YbeY is a bacterial endoribonuclease involved in the maturation of ribosomal RNA. The site considered here spanned several strands, a neighbouring helix and the loops around them, and the binder was a 64-residue minibinder with three helices and an aspartate-rich loop. All structures and outcomes below were computed, and none was tested in an experiment.

Target sequence, possibly a single domain: MSSFTFTVHKPASIRYPQKLLNRLQEMLKQHDIARRKNVHASLVWVGEKRMARLQAAYRGKSAATNVLTFPYERVGDSYQTDIVLCRNVIAKDAKKRKVTLEQETTHLILHGLLHVLGFEHHTARGRMKMETLEQMLLEDIFGRSFKDLHGISDGA

Starting binder sequence: SRRAIVEALAALKRESGGEVGDSIDFLLPLASADDDDDDDDEALSSLFQSKLDRLRERIRRARR

Folding the sequences together gives this model.
């Protein structure tokens, strides 16, 4: 038995529909992505200044990024992670990729969850496998009008 | 207050022998910063309160 659960921490000005998280949870279950793991993700939206400080402290870089996924805390078969999101950077990326803010945000959340579950992207094979899975799940969530979400900000 | 939550987290982490996990360590320095006027203060307080509640529960269970 496996599950995905989310706790959302965001300012009232940030809009991200709970229905998208519910849909993501359903798709992850239908495709047996977690296998026998229970994953809890805290989703937290921060401003550009705080994201830049996290990026500097954690990655040694000075600019805000779209997402930071922190190492998980494992207790038995339960996994906990924090996924830190910056709306303004995500919106800029979404515009460049010609997708909606909701699509880009959902993709970044999914990407972080796959990292928690041990999917790797250091090799070409691992990256292709992750990207194929991400594309498949996002098409299930958003429908066939959703295409070509390659190039989450971890590649060249 | 966020400062009080951060101080409680630091104390409980020391009490637990540092086994709380890396994500708390990475985020603690930012919990005390007030150099940003945007509206994410409530989100951060909510996050750290949630982590504090979970840590307290873990310590209580470990002590039986």
């Amino acid at each position: 038995m496996s599950s995905f659960t989310f706790t959302v921490h965001k300012p009232a000005s940030i809009r991200y529909p709970q229905k998208l998280l519910n849909r993501l949870q359903e798709m992850l279950k239908q495709h047996d992505i977690a296998r026998r793991k229970n994953v809890h993700a805290s989703l937290v939206w921060v401003g550009e200044k705080r994201m830049a400080r996290l990026q500097a402290a954690y990655r040694g870089k000075s600019a805000a990024t779209n997402v930071l996924t922190f190492p998980y805390e494992r207790v038995g078969d339960s996994y906990q992670t924090d996924i830190v999101l910056c709306r303004n950077v995500i919106a800029k990326d979404a515009k460049k990729r010609k997708v909606t803010l909701e699509q880009e945000t959902t993709h970044l959340i999914l990407h972080g969850l796959l990292h928690v579950l041990g999917f790797e992207h250091h090799t070409a094979r691992g990256r292709m496998k992750m990207e194929t899975l991400e594309q498949m799940l996002l098409e299930d969530i958003f429908g066939r009008s959703f295409k070509d979400l390659h190039g989450i900000s971890d590649g060249a | 207050s966020r400062r009080a939550i951060v101080e409680a987290l630091a104390a409980l982490k020391r009490e637990s022998g540092g086994e709380v996990g890396d994500s708390i360590d990475f985020l603690l320095p930012l919990a005390s910063a007030d150099d940003d006027d945007d509206d994410d203060d409530e989100a951060l307080s909510s996050l750290f309160q949630s982590k504090l509640d979970r840590l307290r529960e873990r310590i209580r269970r470990a002590r039986r």

Each candidate carried one or more substitutions in the binder and was compared with the working design, the best one up to that point.

## Candidate 1: Leu27Glu

Binder Leu27, in helix 2, lay against target Leu54, Phe70 and Asp82. Introducing Leu27Glu was predicted to make binding far weaker, and it was dropped. No reliable pose emerged. A carboxylate probably sat badly between two hydrophobic side chains and another acid.

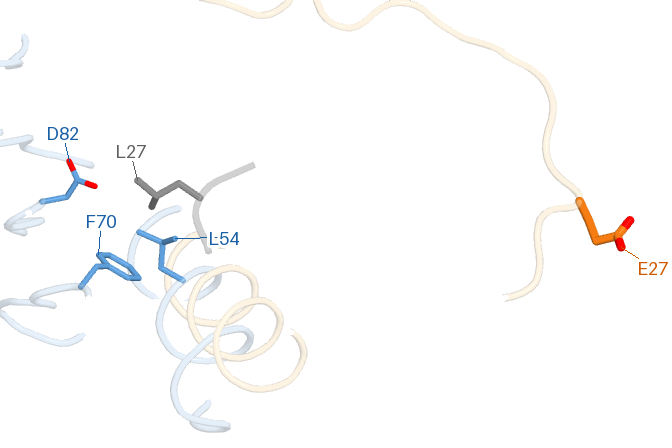
Leu27Glu laid onto the earlier pose near target Leu54, Phe70 and Asp82, with the old side chain gray, the new one orange and target residues blue. Here and below, any dashes link polar atoms that lie close in one sampled model; the text counts only contacts that most of the models share.

## Candidate 2: Leu30Ala

One turn further along, binder Leu30 rested on target Leu54. The binder bearing Leu30Ala fell far short of the working design in predicted binding and was set aside. Its placement was uncertain, perhaps because a lone methyl group could not reach the hydrophobic surface that leucine had covered.

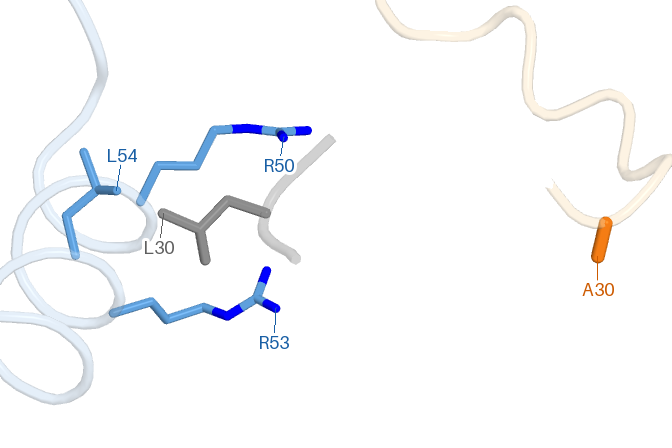
Leu30Ala overlaid on the earlier pose, with target Arg50, Arg53 and Leu54.

## Candidate 3: Leu27Pro

Proline replaced the binder leucine that touched target Leu54, Phe70 and Asp82. The Leu27Pro variant was expected to bind much worse and was not kept. It had no dependable pose. Proline lacks both leucine's reach and a backbone NH, so it may have reduced packing and distorted helix 2.

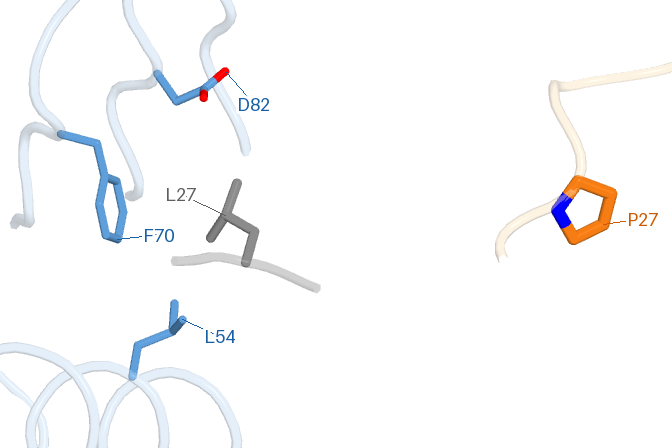
Leu27Pro overlaid on the earlier pose, with target Leu54, Phe70 and Asp82.

## Candidate 4: Arg2His, Leu27Arg, Leu44Ser

Binder Arg2, in helix 1, lay near the like charge of target Arg50, on which binder Leu44 packed from helix 3. Binder Leu27 met target Leu54, Phe70 and Asp82. With these substitutions, the modelled grip was far worse, and the set was discarded. No convincing complex formed. Losing two hydrophobic side chains was a plausible cause, though the individual effects could not be separated.

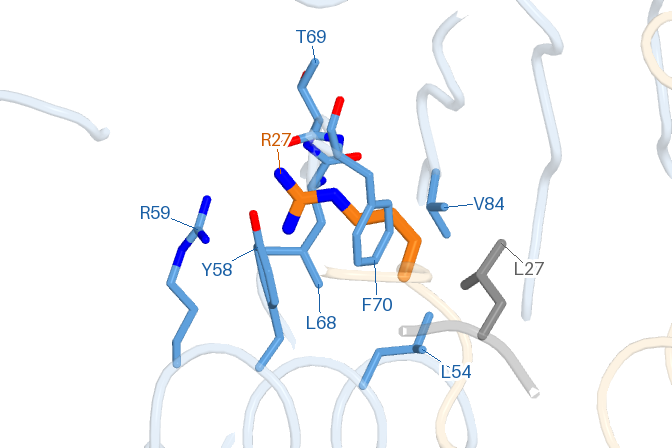
Leu27Arg overlaid on the earlier pose, with target residues including Leu54, Tyr58, Arg59 and Phe70.

## Candidate 5: Ala43Glu

Binder Ala43, early in helix 3, nestled against target His9 and Lys10. Once it carried Ala43Glu, the binder was predicted to bind much less readily, so alanine stayed. The pose was unreliable, and the contacts offered no explanation, since a nearby lysine might have welcomed an acid. Adding negative charge beside the binder's own acidic loop may have been costly.

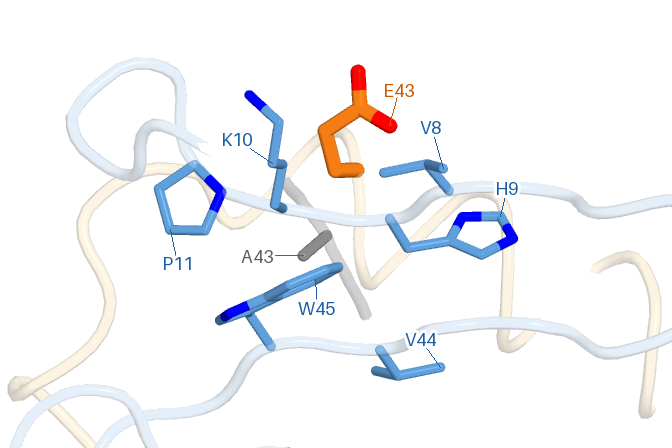
Ala43Glu with target residues including His9, Lys10, Pro11 and Trp45.

## Candidate 6: Asp39Met

Binder Asp39, in the acidic loop, touched target Pro11 and hydrogen-bonded to target Ser13. Adding Asp39Met was expected to weaken binding greatly, and it was rejected. The variant could not be placed with confidence. Methionine probably could not replace the polar interactions that helped position the loop.

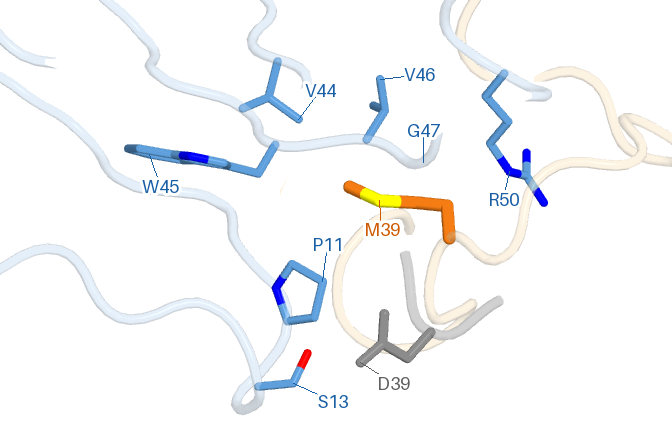
Asp39Met overlaid on the earlier pose, with target residues including Pro11, Ser13, Gly47 and Arg50.

## Candidate 7: Phe26Tyr, Leu47Phe, Arg58Gln

Binder Phe26, in helix 2, packed against target Tyr58 and Phe70. In helix 3, binder Leu47 lay on target His9 and Val44, with a backbone hydrogen bond to that histidine, while binder Arg58 grazed target Val75. The binder bearing all three substitutions outperformed the working design in predicted binding and replaced it.

The pose shifted. Binder Tyr26 lay against target Leu54, Phe70 and Asp82 and hydrogen-bonded to the aspartate. Binder Phe47 kept the leucine's contacts and also reached target Asp82, whereas binder Gln58 had no lasting partner. Binder Leu27 left target Leu54 and Asp82, and binder Pro29 met target Ala57. Tyrosine plausibly suited a hydrophobic patch with an acid at its edge, but no substitution could be credited alone.

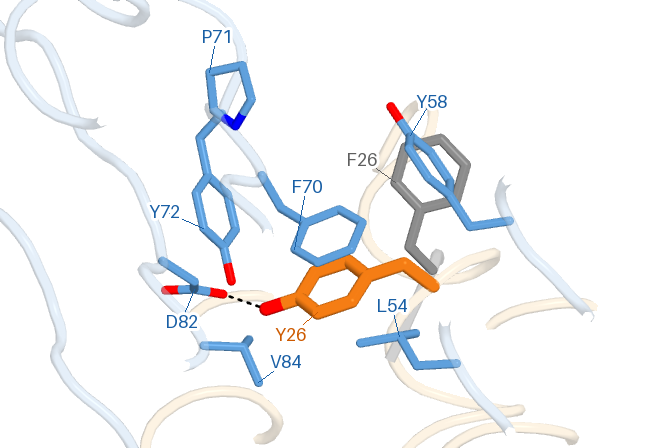
Phe26Tyr with target residues including Leu54, Tyr58, Phe70 and Asp82.

## Candidate 8: Leu44Gln

Binder Leu44 leaned on target Arg50. The Leu44Gln variant was computed to bind far worse, and leucine was retained. Glutamine only brushed target Val44, Trp45, Val46 and Arg50, and binder Ala43 lost contact with target Pro11. Arginine's side chain has a nonpolar stem, which leucine probably covered better than a polar amide could.

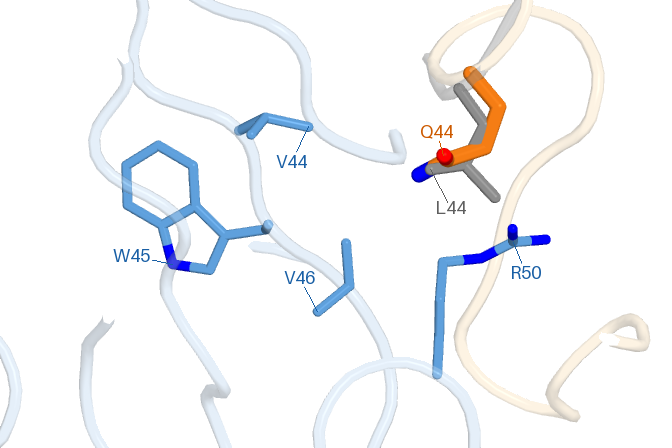
Leu44Gln with target Val44, Trp45, Val46 and Arg50.

## Candidate 9: Asp36Gly, Leu44Ala, Ser46Ile

Binder Asp36, in the loop, touched target Gly47 and Lys49 and hydrogen-bonded to the backbone of target Glu48 and Lys49. Binder Leu44 packed on target Arg50, and binder Ser46 hydrogen-bonded to target His9. With these substitutions, the predicted grip was worse, and none was kept.

Binder Gly36 had no steady contact, while Ala44 and Ile46 barely reached the former partners. Aspartate is well suited to capping the exposed NH groups at the start of a helix, as it appeared to do on the target. Losing that cap may have contributed, along with the other two lost interactions.

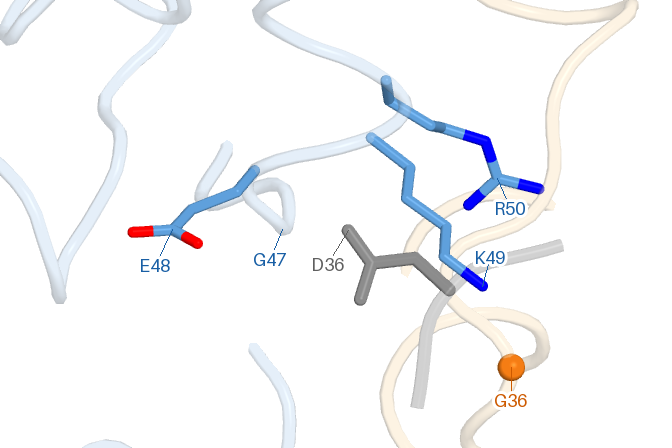
Asp36Gly with target Gly47, Glu48, Lys49 and Arg50.

## Candidate 10: Ala43His

Binder Ala43 by then sat against target Lys10 and Pro11. Given Ala43His, the binder was predicted to bind about as before, and the working design stood. Histidine kept both contacts, added target His9 and hydrogen-bonded to the backbone of target Trp45. Elsewhere, salt bridges were both gained and lost, possibly evening things out. The position had room for a ring, so size alone seemed unlikely to explain the glutamate result.

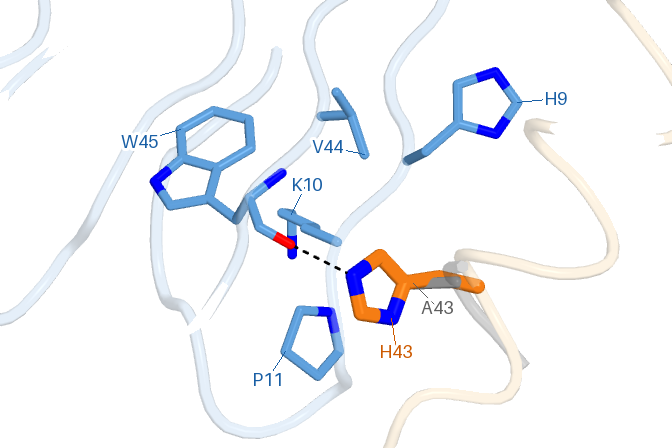
Ala43His with target His9, Lys10, Pro11, Val44 and Trp45.

## Candidate 11: Asp36Leu, Phe47Gln, Lys51His

Binder Asp36 capped the target helix, and binder Phe47 covered target His9, Val44 and Asp82. Binder Lys51, in helix 3, hydrogen-bonded to target Ser42 and formed a salt bridge with target Asp82. Making these substitutions was predicted to leave binding far weaker, and they were dropped. No trustworthy pose remained. Losing the cap and the aromatic packing may have been responsible, but each substitution's share was unknown.

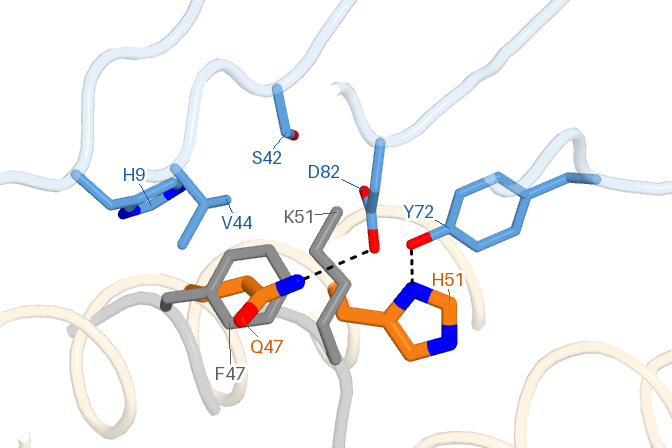
Phe47Gln and Lys51His with target His9, Ser42, Val44, Tyr72 and Asp82.

## Candidate 12: Leu30Tyr, Asp36Arg, Asp39Ser

Binder Leu30 packed against target Arg50 and Leu54, with a backbone hydrogen bond to the arginine. Binder Asp36 held the helix cap, and binder Asp39 bonded to the backbone of target Gly47 and paired with target Arg50. The binder bearing this trio underperformed the working design in predicted binding and was set aside.

Binder Tyr30 kept the packing without the backbone bond, Arg36 found no stable partner, and Ser39 only skimmed target Pro11 and Gly47. Removing two acids beside target Lys49 and Arg50 probably hurt, although the tyrosine could also have contributed.

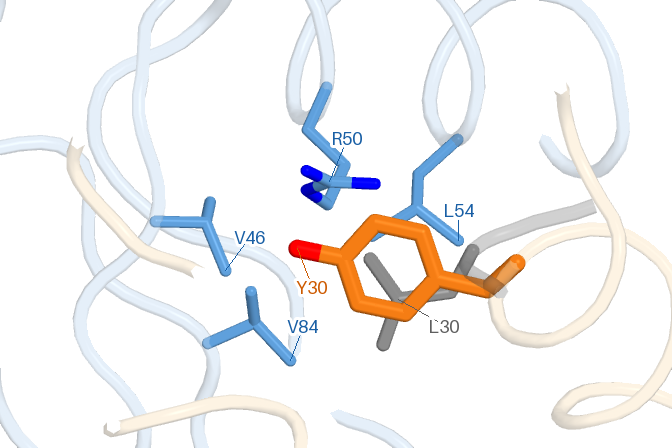
Leu30Tyr with target Val46, Arg50, Leu54 and Val84.

## Candidate 13: Pro29Val

Binder Pro29, in helix 2, touched only target Ala57. The Pro29Val variant was predicted to bind better and became the working design. Valine packed against target Arg53, Leu54, Ala57 and Tyr58, and binder Tyr26 gained a backbone hydrogen bond to that target tyrosine. The likely benefit was fuller coverage of the target helix, perhaps helped by restoring a backbone NH within helix 2.

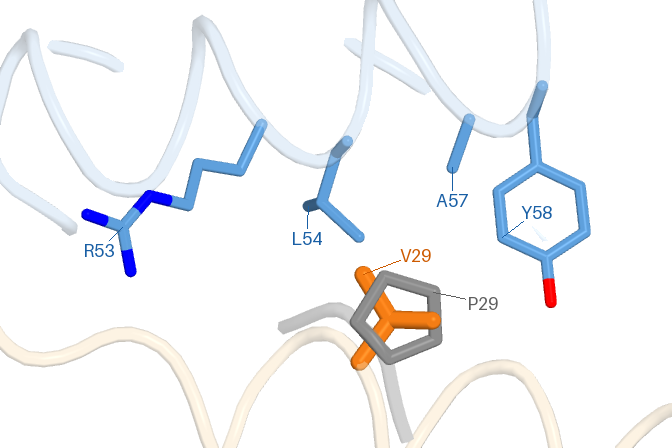
Pro29Val with target Arg53, Leu54, Ala57 and Tyr58.

## Candidate 14: Lys51Ala

Binder Lys51 made a hydrogen bond to target Ser42 and a salt bridge with target Asp82. With Lys51Ala, the modelled grip improved, and the substitution was carried forward. Alanine itself merely grazed target Tyr72, but binder Arg54 took over the bond to target Ser42, and binder Leu55 settled on target Tyr72. Removing the long lysine may have let its neighbours fit better, outweighing the lost salt bridge.

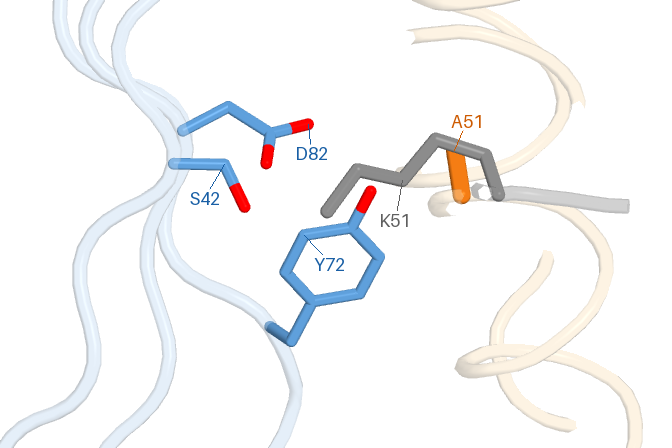
Lys51Ala with target Ser42, Tyr72 and Asp82.

## Candidate 15: Val29Leu

Binder Val29 lay across target Arg53, Leu54, Ala57 and Tyr58. After Val29Leu, the binder was expected to bind about as readily as before, so valine stayed. Leucine kept all of these partners except Ala57, suggesting that either aliphatic side chain could cover the patch. Binder Asp36 and Asp38 lost hydrogen bonds without an evident penalty, a caution against reading too much into individual loop contacts.

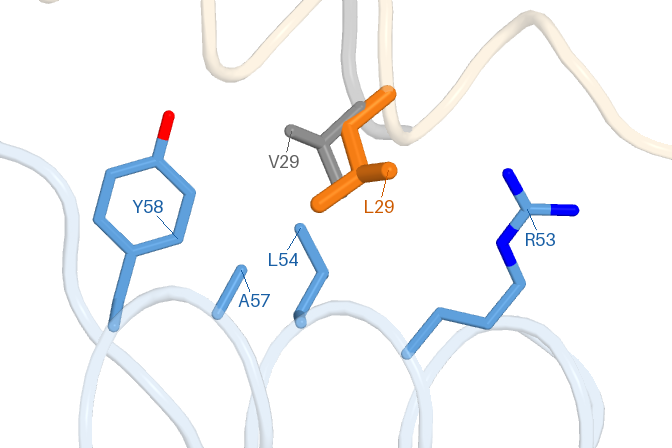
Val29Leu with target Arg53, Leu54, Ala57 and Tyr58.

## Candidate 16: Asp34Trp, Arg54Asn, Gln58Phe

Binder Asp34, in the loop, lightly touched target Arg50 and Arg53. Binder Arg54 hydrogen-bonded to target Ser42 and Tyr72 and paired with target Asp82, while binder Gln58 bonded to the backbone of target Glu73. Adding these substitutions was predicted to weaken binding, and they were not kept.

Binder Phe58 packed on target Glu73 and Val75, but Trp34 hardly reached target Arg50 and Asn54 only brushed target Gln80. The cap from binder Asp36 also disappeared. Short, neutral asparagine could not reproduce the arginine's network, which was one plausible cause among several.

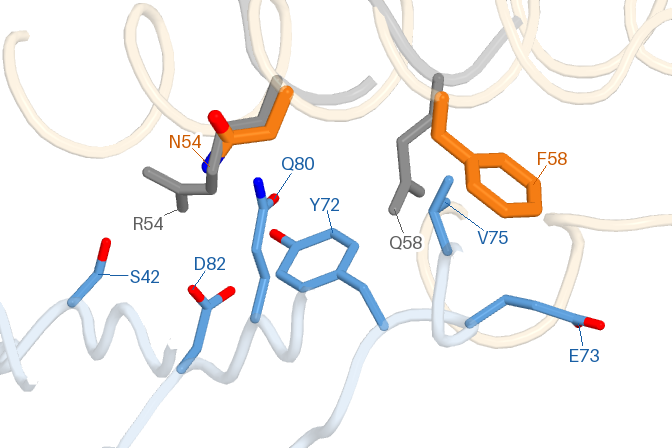
Arg54Asn and Gln58Phe with target residues including Ser42, Tyr72, Glu73, Val75 and Asp82.

## Candidate 17: Arg2Asn, Asp38Arg, Phe47Trp

Binder Arg2 lay near target Arg50, binder Asp38 hydrogen-bonded to target Asn88 from the loop, and binder Phe47 covered target His9, Val44 and Asp82. The binder bearing these substitutions trailed the working design by a wide margin in predicted binding and was discarded.

Binder Trp47 kept the ring's contacts and added a hydrogen bond to target Asp82, while Asn2 barely met target Arg50. Binder Arg38 had no steady partner, and Asp36 traded its cap for a salt bridge with target Lys49. The charge reversal may have unsettled the loop, though a cost from the bulkier tryptophan could not be excluded.

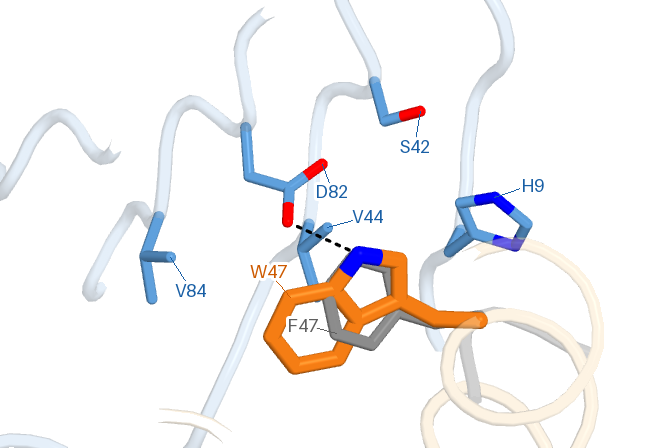
Phe47Trp with target His9, Ser42, Val44, Asp82 and Val84.

## Candidate 18: Ala31Trp, Asp36Lys, Leu44Gly

Binder Ala31, in helix 2, grazed target Arg50, binder Leu44 packed on it, and binder Asp36 capped the target helix. This variant was computed to bind far worse and was rejected. Binder Trp31 gained packing on target Arg50, but Lys36 and Gly44 made no lasting contact. Lysine probably suited the positive end of the target helix poorly, and glycine may have loosened helix 3 as well as removing packing.

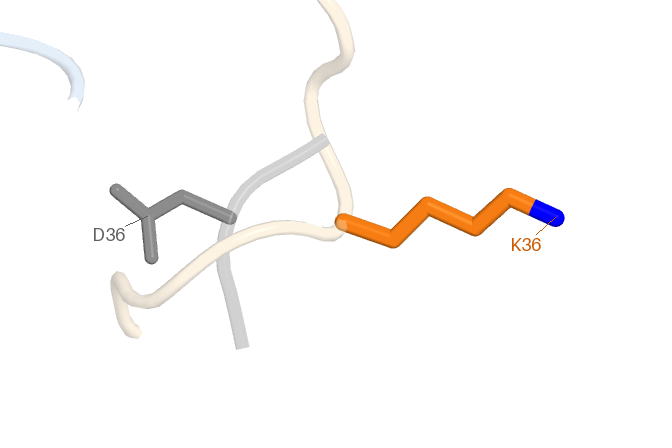
Asp36Lys with the old binder laid onto the new pose and no target residue close enough to be drawn.

## Candidate 19: Leu30Met

Binder Leu30 rested on target Arg50 and Leu54, with its backbone hydrogen-bonded to the arginine. With Leu30Met, the predicted grip was better, and the substitution was kept. Methionine preserved these interactions and extended to target Val44 and Val84. Its long, flexible chain probably reached a hydrophobic floor that leucine and tyrosine had not packed against and that alanine was too short to approach.

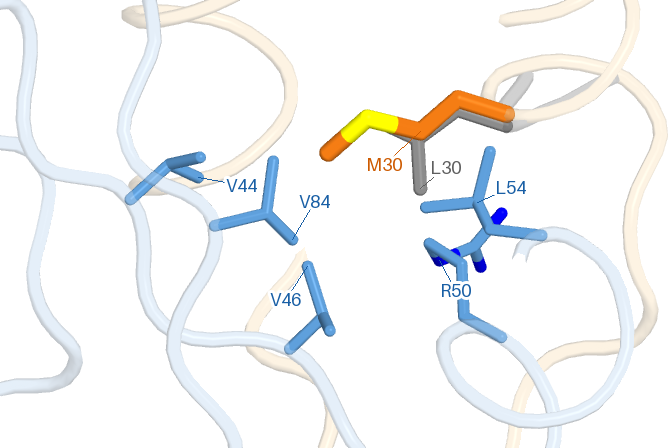
Leu30Met with target Val44, Val46, Arg50, Leu54 and Val84.

## What the target wanted

Candidate 19 was the best design overall, carrying Phe26Tyr, Pro29Val, Leu30Met, Leu47Phe, Lys51Ala and Arg58Gln. It was predicted to bind far better than the starting binder, with a confidently modelled interface.

Final binder sequence: SRRAIVEALAALKRESGGEVGDSIDYLLVMASADDDDDDDDEALSSFFQSALDRLREQIRRARR

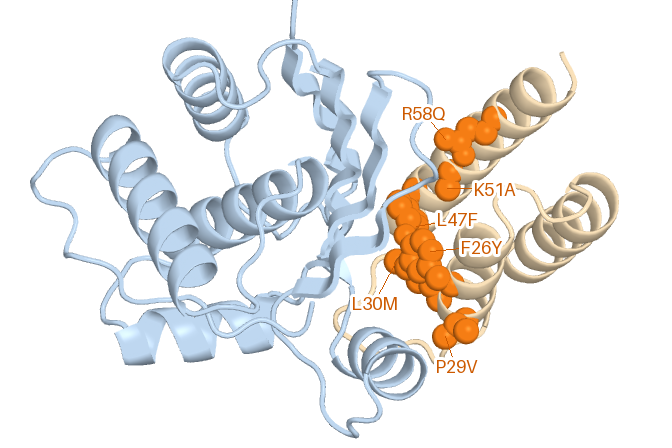
The whole final complex, with the target pale blue, the binder pale orange and side chains that differ from the start as orange spheres.

The predictions favored hydrophobic coverage of target Val44, Leu54, Tyr58, Phe70 and Val84. On the binder, that meant methionine at 30, valine or leucine at 29, and the jointly introduced Tyr26 and Phe47, both of which also met target Asp82. Binder Leu44 was best left against target Arg50. Leu27 resisted replacement in the starting pose, although it was no longer a main contact at the end.

Around this core, the predictions favored an acidic binder loop facing target Gly47 to Arg50, notably Asp39 and probably Asp36, which was only ever changed alongside other residues. In binder helix 3, they favored alanine or histidine at 43 and alanine at 51, with Arg54 engaging target Ser42 and Asp82 and Ser46 bonding to target His9.

They disfavored charge or proline at binder position 27, alanine at 30, glutamate at 43, and small or polar residues at 44. Every candidate that removed a loop aspartate also lost predicted binding, even when it gained contacts elsewhere.